Biochemist: The target is a DUF3828 domain-containing protein from Hyphomicrobiales.

Target sequence: MKYEVLIAAFAMLAPTAAFAGEALDAVKPFYDHIGTELDPTERGRFVDPAKSVLDARDRLVKSGQGDCLDDNMALDNAAYDKAEFDKSLKLAESENGETAVVVAAFMASNEPHRMQWKLKKVDGQWKIADLLSVTNEWALSQYQCE

Starting binder: MLKFRIYPNDPDDFDIDDIVDMFIELLPPEDEFEELRKEMIQALLAVKDDGDEDELERVIEEYEEKFEEAEEEEQQ

Modelled complex:
Amino acid sequence: MKYEVLIAAFAMLAPTAAFAGEALDAVKPFYDHIGTELDPTERGRFVDPAKSVLDARDRLVKSGQGDCLDDNMALDNAAYDKAEFDKSLKLAESENGETAVVVAAFMASNEPHRMQWKLKKVDGQWKIADLLSVTNEWALSQYQCE
Amino acid sequence: MLKFRIYPNDPDDFDIDDIVDMFIELLPPEDEFEELRKEMIQALLAVKDDGDEDELERVIEEYEEKFEEAEEEEQQ
């Protein structure tokens, strides 16, 4: 039996807008290139409260005072095998007006993980406001980068 | 209005457990929907245990309507 009826219940009720992009498209690059969330050149993808934490982290790193964040935060700070991760990655989004949530589910080191990305639309573009681990119950906005 | 999208865009890549687990985390997080969110989560988890795909679709449709009705009442 095909699951098309179940996936259709995710309700693709609106056409995809080519120039507005979907919230899912704002998140997928972080899974196409692991580590993107720690790249200082990518800060334009973020808004507060996540952006303030990332900006503070960048200042610590630039000044040589260490790093307040973990590696692979998009992957729940986990070590991973590329083949296992690639074949297991699933994304789903829920958009409601000017806010969105994207959930990422994947396998890393033979363990299931779920991440929640919170987004806000700013000037017609989806920006990332926070990144949370459902599995390990942490939030990027709660990191202390002083 | 709630809008949903998935990746990969192939329903054969998702099983009922994936759909339930992901949908629970996609529900509106606002406090005004807390009781409805809890009700839907319980219904989704019961469907996950039974593995009944037709019931999953029914539950999603029922609660989607309930979320829309609750949103309209809050705006009055």

Structural biologist: Every structure and binding effect here is a computed prediction rather than an experimental finding.

Biochemist: Binder residues Asn9, in a loop, and Glu74, in helix 3, make no steady target contact. Would Asn9Ala with Glu74Leu disrupt binding?

Structural biologist: No, predicted binding looks undisturbed. The pose shifts, but neither new side chain engages the target. The starting design remains the current lead.

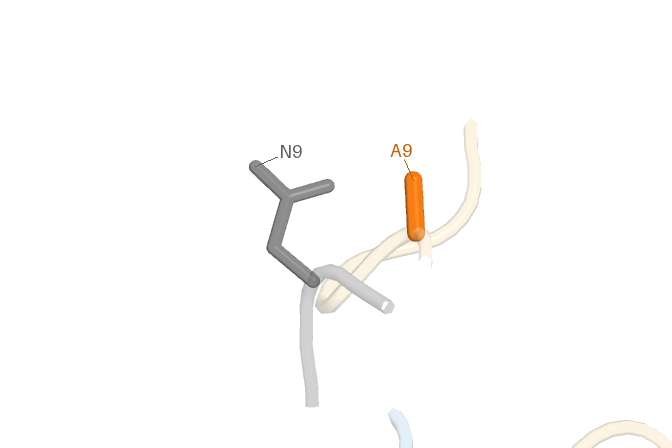
Asn9Ala, with the old binder overlaid on the new pose and no target residue near enough to draw; close-ups show old side chains gray, new ones orange and target residues blue. In every panel, a dashed line is a polar contact in that particular model; the text follows the consensus of the predictions, so the two can differ.

Biochemist: The binder's loop residue Phe14 rests against target Ile7 and Lys90, while Glu64 in helix 3 grazes target Leu13. Does Phe14Met with Glu64Lys improve binding?

Structural biologist: No, it is predicted to bind worse, and no reliable pose emerges. Either the lost ring or the charge reversal could be responsible.

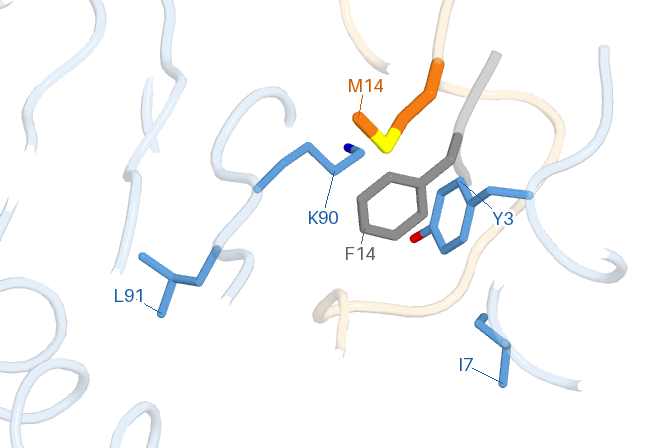
Phe14Met with target Tyr3, Ile7, Lys90 and Leu91.

Biochemist: Arg5, on the binder's strand, forms a salt bridge with target Glu22 and a backbone hydrogen bond with target Glu93. Glu71 in helix 3 has no steady contact. Would Arg5Ser with Glu71Asp be preferred over the current lead?

Structural biologist: No, neither is predicted to bind better. Ser5 keeps the backbone pairing and hydrogen-bonds to the backbone of target Phe19 and Gly21, perhaps offsetting the lost bridge.

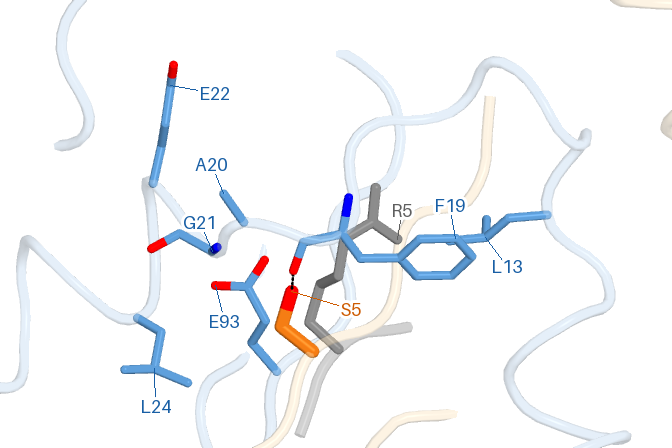
Arg5Ser with target Phe19, Gly21, Glu22 and Glu93.

Biochemist: On that strand, Phe4 contacts target Phe10 and Ser94. Binder Tyr7 lies against target Leu24, Lys28 and Leu91, pairing backbones with the last. True or false: Phe4Asn with Tyr7Ile weakens binding.

Structural biologist: True, it is predicted to be far weaker, with no trustworthy pose. Replacing Phe4 with a small polar residue plausibly costs packing, but I can't separate the two substitutions.

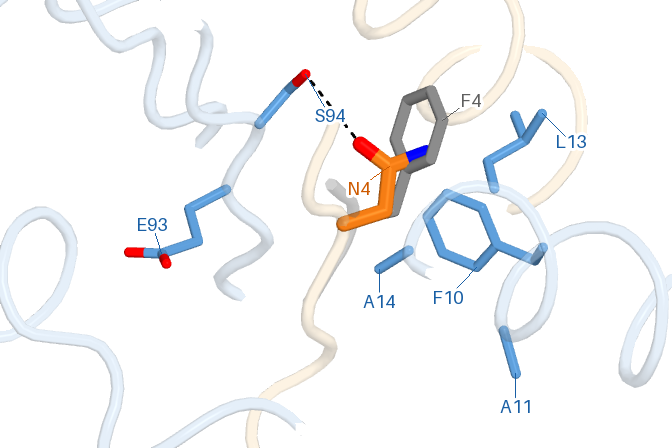
Phe4Asn with target Phe10 and Ser94 among its neighbours.

Biochemist: Take Tyr7 again, plus binder Leu56 in helix 3, which brushes target Leu6. Does Tyr7His with Leu56Arg improve or worsen binding?

Structural biologist: It worsens predicted binding, and the pose is uncertain. Histidine may fit poorly, or arginine may be unwelcome at a hydrophobic position.

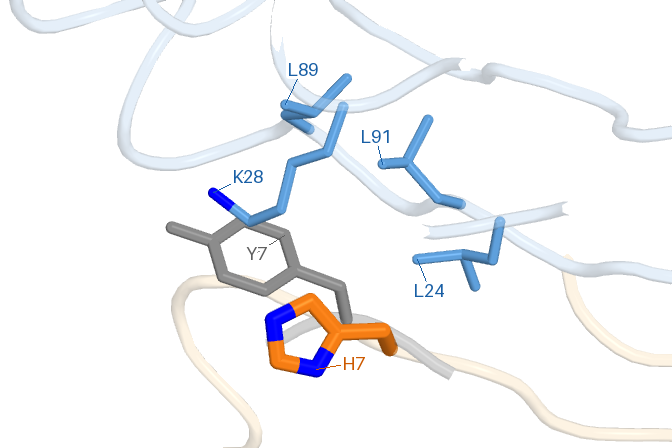
Tyr7His with target Leu24, Lys28, Leu89 and Leu91.

Biochemist: What is the consequence of Tyr7Gln, at that same site, with Glu55Leu, at a helix 3 position lacking steady contact?

Structural biologist: Enhanced binding is predicted, making this the current lead. Gln7 retains target Leu24 and the Leu91 backbone bond, while Leu55 makes no steady contact. The pose shifts: binder Ile6 meets target Ala92, and binder Asn9 hydrogen-bonds to the backbone of target Asp86 and Leu89. Longer strand pairing may explain the gain, though neither substitution is isolated. Evidently position 7 needs no ring.

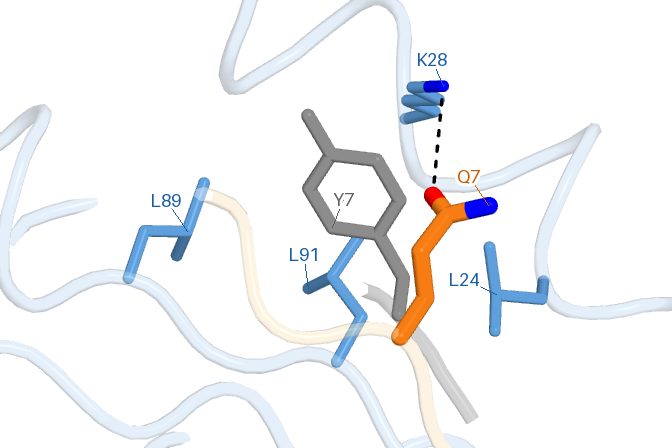
Tyr7Gln with target Leu24, Lys28, Leu89 and Leu91.

Biochemist: Binder Leu2 now only skims target Ser94, Glu95 and Asn96, and Phe4 contacts Ser94. Would Leu2Ile with Phe4Trp disrupt binding?

Structural biologist: No, modelled binding looks undisturbed, so the current lead stays. Ile2 settles against target Asn96 and Trp4 keeps Ser94, suggesting room for a larger ring in this pose.

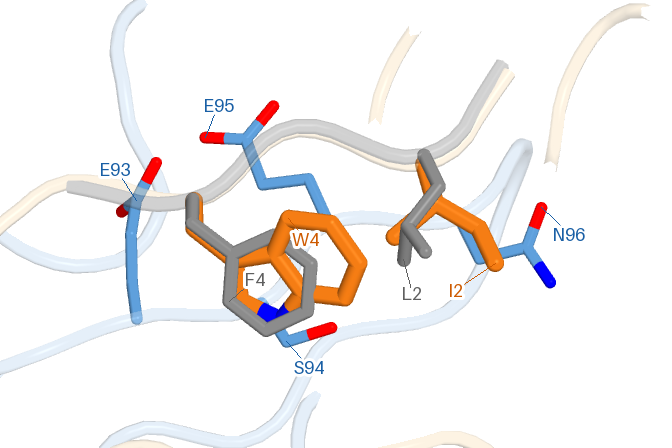
Leu2Ile and Phe4Trp with target Glu93, Ser94, Glu95 and Asn96.

Biochemist: In the binder's strand, Ile6 contacts target Ala92, while Pro8 hardly reaches target Leu89 and Lys90. Does Ile6Leu with Pro8Val bind better?

Structural biologist: Yes, predicted binding goes up, and this becomes the current lead. In a shifted pose, Leu6 keeps Ala92, Val8 packs against Lys90, and binder Asp13 gains a salt bridge to that lysine. Valine suits a strand better than proline, which lacks a backbone NH, but Leu6 may contribute too.

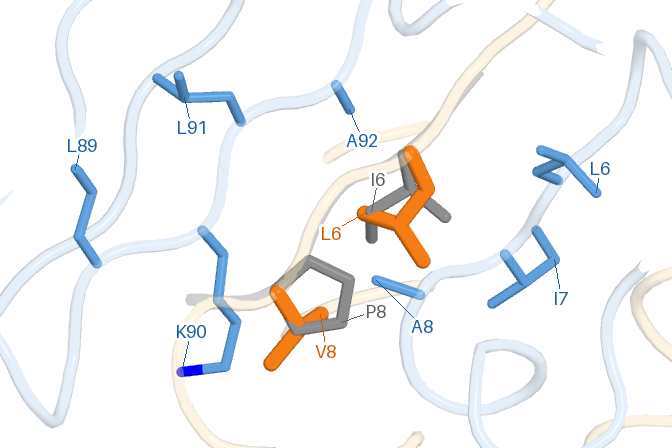
Ile6Leu and Pro8Val with target Leu89, Lys90 and Ala92, the old binder overlaid on the new pose.

Biochemist: Binder Leu6 sits on target Ala92, and Lys48 in helix 2 has no steady contact. Would Leu6Tyr with Lys48Arg be preferred?

Structural biologist: Yes, it is predicted to bind better and takes over as the current lead. Tyr6 stays on Ala92, and Arg48 has no steady partner. The pose moves again: binder Phe23 reaches Ala92 and binder Asp18 bridges to target Lys90, although binder Ile19 and Met22 lose some packing. Alanine's small side chain may leave space that the rings fill.

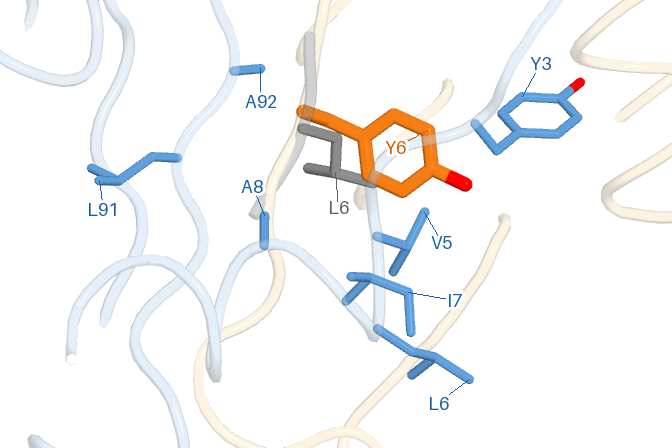
Leu6Tyr with target Leu91 and Ala92 among its neighbours.

Biochemist: Binder Phe4 touches target Ser94, and Asn9 bonds to the backbone of target Asp86 and Leu89. True or false: Phe4Trp with Asn9Ala weakens binding.

Structural biologist: True, the prediction is much weaker, without a dependable pose. Each substitution was tolerated in an earlier background, so the combination or the changed surroundings may matter.

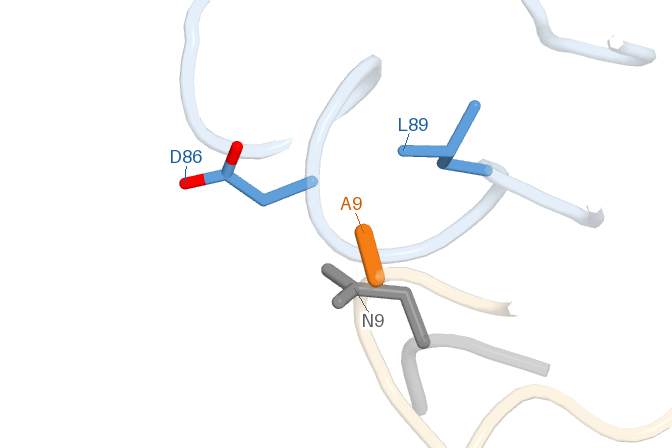
Asn9Ala with target Asp86 and Leu89, the variant overlaid on the earlier design's pose.

Biochemist: Binder Asp21 in helix 1 just grazes target Arg114, and loop residue Glu53 has no steady contact. Does Asp21Glu with Glu53Lys improve or worsen binding?

Structural biologist: It worsens predicted binding greatly. Glu21 still only grazes Arg114, and Lys53 finds no steady partner. Binder Arg5 loses a salt bridge to target Glu95, but the contacts hardly explain so large a drop.

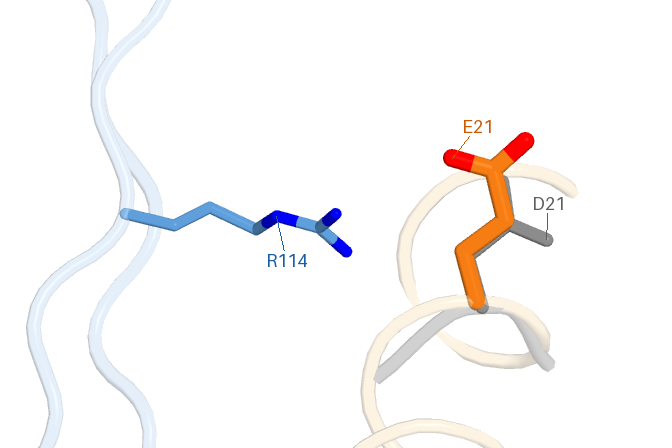
Asp21Glu with target Arg114.

Biochemist: Neither Glu53 nor Asp54, which begins the binder's helix 3, holds a target contact. What follows from Glu53Met with Asp54Ile?

Structural biologist: Reduced binding is predicted. Neither new residue engages the target, and helix 1 even gains packing, so contacts don't explain it. Aspartate often stabilizes the start of a helix, a role isoleucine could not fill.

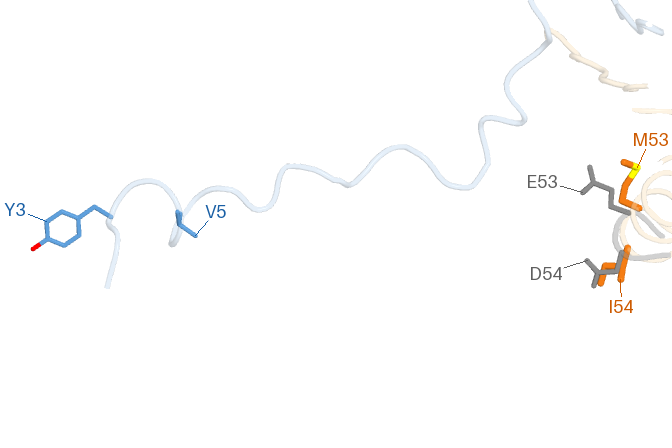
Glu53Met and Asp54Ile with target Tyr3 and Val5.

Biochemist: Binder Asn9 bonds to target Asp86 and Leu89, and Asp18 in helix 1 bridges to target Lys90. Would Asn9Ala with Asp18Thr disrupt binding?

Structural biologist: No, computed binding is about the same, so the current lead stands. Ala9 loses the Asp86 bond but still pairs with Leu89, and Thr18 touches Lys90 without a bridge. Extra packing by binder Met22 may compensate. This casts suspicion on Trp4 in the earlier pairing with Ala9.

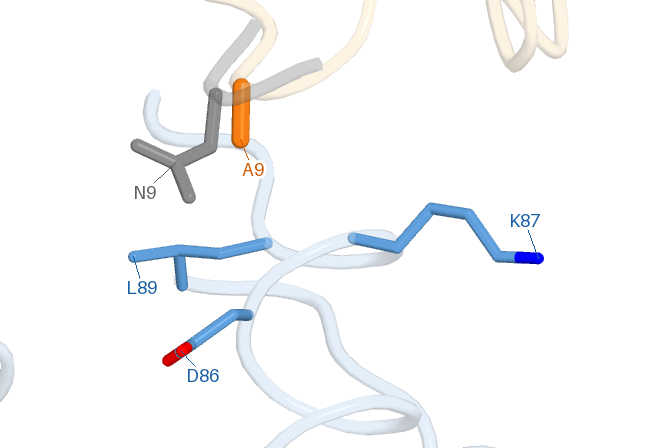
Asn9Ala with target Asp86, Lys87 and Leu89.

Biochemist: Binder Phe14 now has no steady contact, whereas Leu26 in helix 1 nestles among target Ala92, Glu93, Ser94, Val101 and Val103. Does Phe14Tyr with Leu26Trp bind better?

Structural biologist: No, it is predicted to bind far worse. Tyr14 makes no steady contact. Trp26 keeps the valines and reaches target Gln116 but leaves the other three, while binder Glu25 loses its hydrogen bond to Gln116. Tryptophan is probably too bulky for this patch, though Tyr14 may share responsibility.

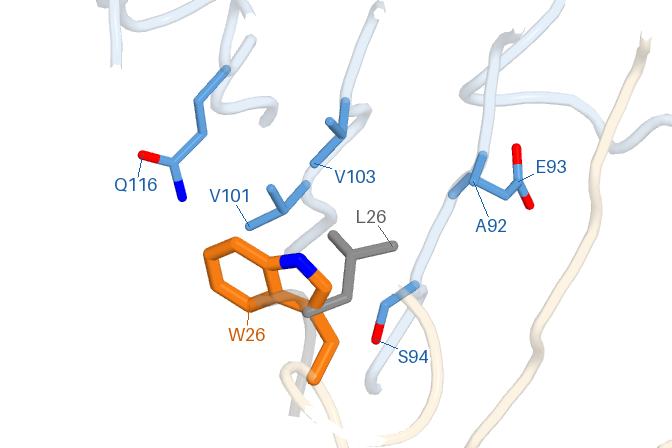
Leu26Trp with target Ala92, Glu93, Ser94, Val101, Val103 and Gln116.

Biochemist: Binder Lys3 pairs backbones with target Glu95, and Leu56 now lacks steady contact. Would Lys3Phe with Leu56Val be preferred?

Structural biologist: No, the current lead is predicted to bind much better. Phe3 keeps the pairing and leans on Glu95, and Val56 has no steady contact. However, binder Arg5 loses its bridges to target Glu93 and Glu95, and the bond to target Gln116 goes too. This acidic stretch may favor a positive neighbour, or valine may unsettle helix 3.

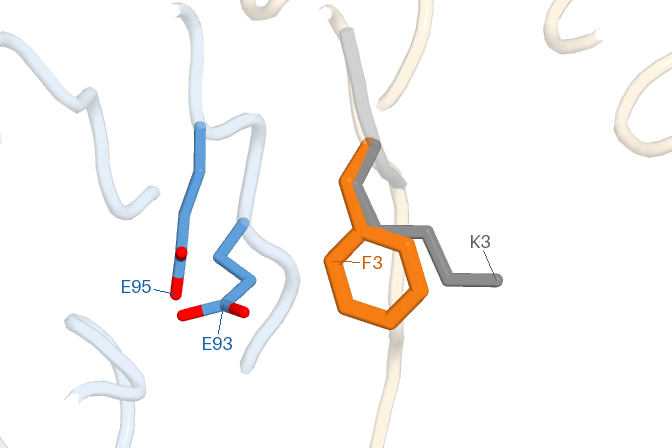
Lys3Phe with target Glu93 and Glu95.

Biochemist: In the binder's loop, Asn9 holds target Asp86 and Leu89, and Asp13 bridges to target Lys87 and Lys90. True or false: Asn9Arg with Asp13Asn weakens binding.

Structural biologist: False, predicted binding barely shifts, and the current lead stays. Arg9 keeps the Leu89 pairing and bridges to target Asp32 and Asp86, but approaches the like-charged target Lys28. Asn13 still touches Lys87 but loses both bridges. Gains and losses plausibly cancel.

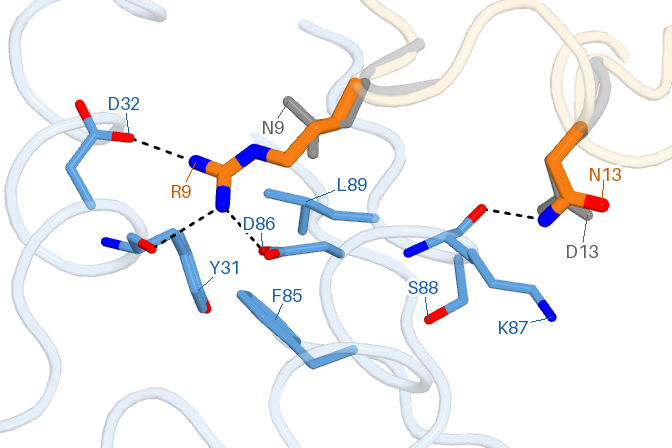
Asn9Arg and Asp13Asn with target Tyr31, Asp32, Asp86, Lys87 and Leu89.

Biochemist: Binder Tyr6 lies on target Ala92, and Arg58 in helix 3 has no steady contact. Does Tyr6Val with Arg58Leu improve or worsen binding?

Structural biologist: It worsens binding in the prediction. Val6 still touches Ala92, but binder Phe23 no longer does, and Arg5 loses its bridge to target Glu95. Leu58 makes no steady contact. That fits a preference for bulk at position 6, without proving it.

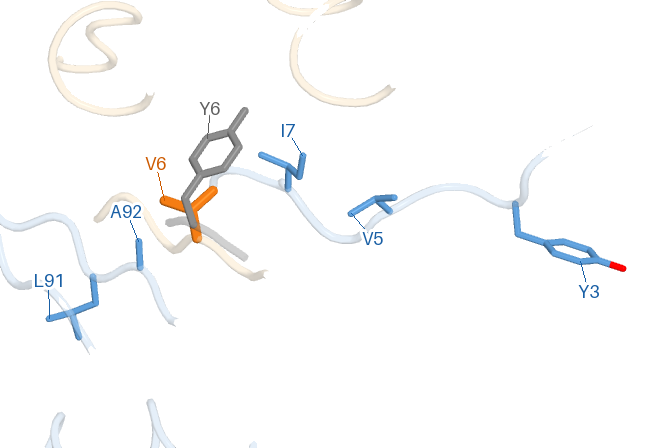
Tyr6Val with target Leu91 and Ala92 among its neighbours.

Biochemist: Which design comes out best overall?

Structural biologist: The one carrying Ile6Tyr, Tyr7Gln, Pro8Val, Lys48Arg and Glu55Leu. It is predicted to bind far better than the start, with a confidently modelled interface.

Final binder: MLKFRYQVNDPDDFDIDDIVDMFIELLPPEDEFEELRKEMIQALLAVRDDGDEDLLERVIEEYEEKFEEAEEEEQQ

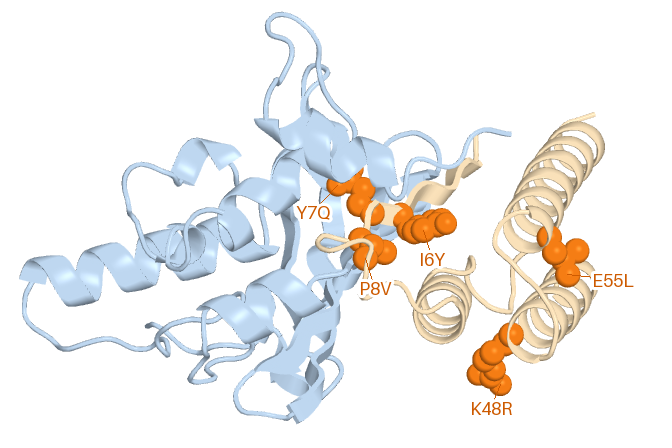
The final complex, with the target pale blue, the binder pale orange and side chains that differ from the start as orange spheres.

Biochemist: What does this target want from a binder?

Structural biologist: The predictions favor a strand whose positions 3, 5, 7 and 9 pair backbones with target Glu95, Glu93, Leu91 and Leu89. Along it, they favor lysine at 3 near the target's glutamates, phenylalanine at 4, a large ring at 6 over target Ala92, glutamine at 7 and valine at 8. Positions 5 and 9 tolerate varied side chains in variants that keep the pairing.

In helix 1, binder Met22, Phe23 and Leu26 provide hydrophobic cover around target Ala92, Val101 and Val103, while binder Glu25 engages target Arg114 and Gln116. Aspartates at 13 and 18 complement target Lys87 and Lys90, though each appears replaceable.

The predictions argue against tryptophan at 26, asparagine at 4, tryptophan at 4 alongside alanine at 9, and removing the acidic residues at 53 and 54, despite their lack of target contacts. Since all substitutions came in pairs, these preferences for individual positions remain inferences.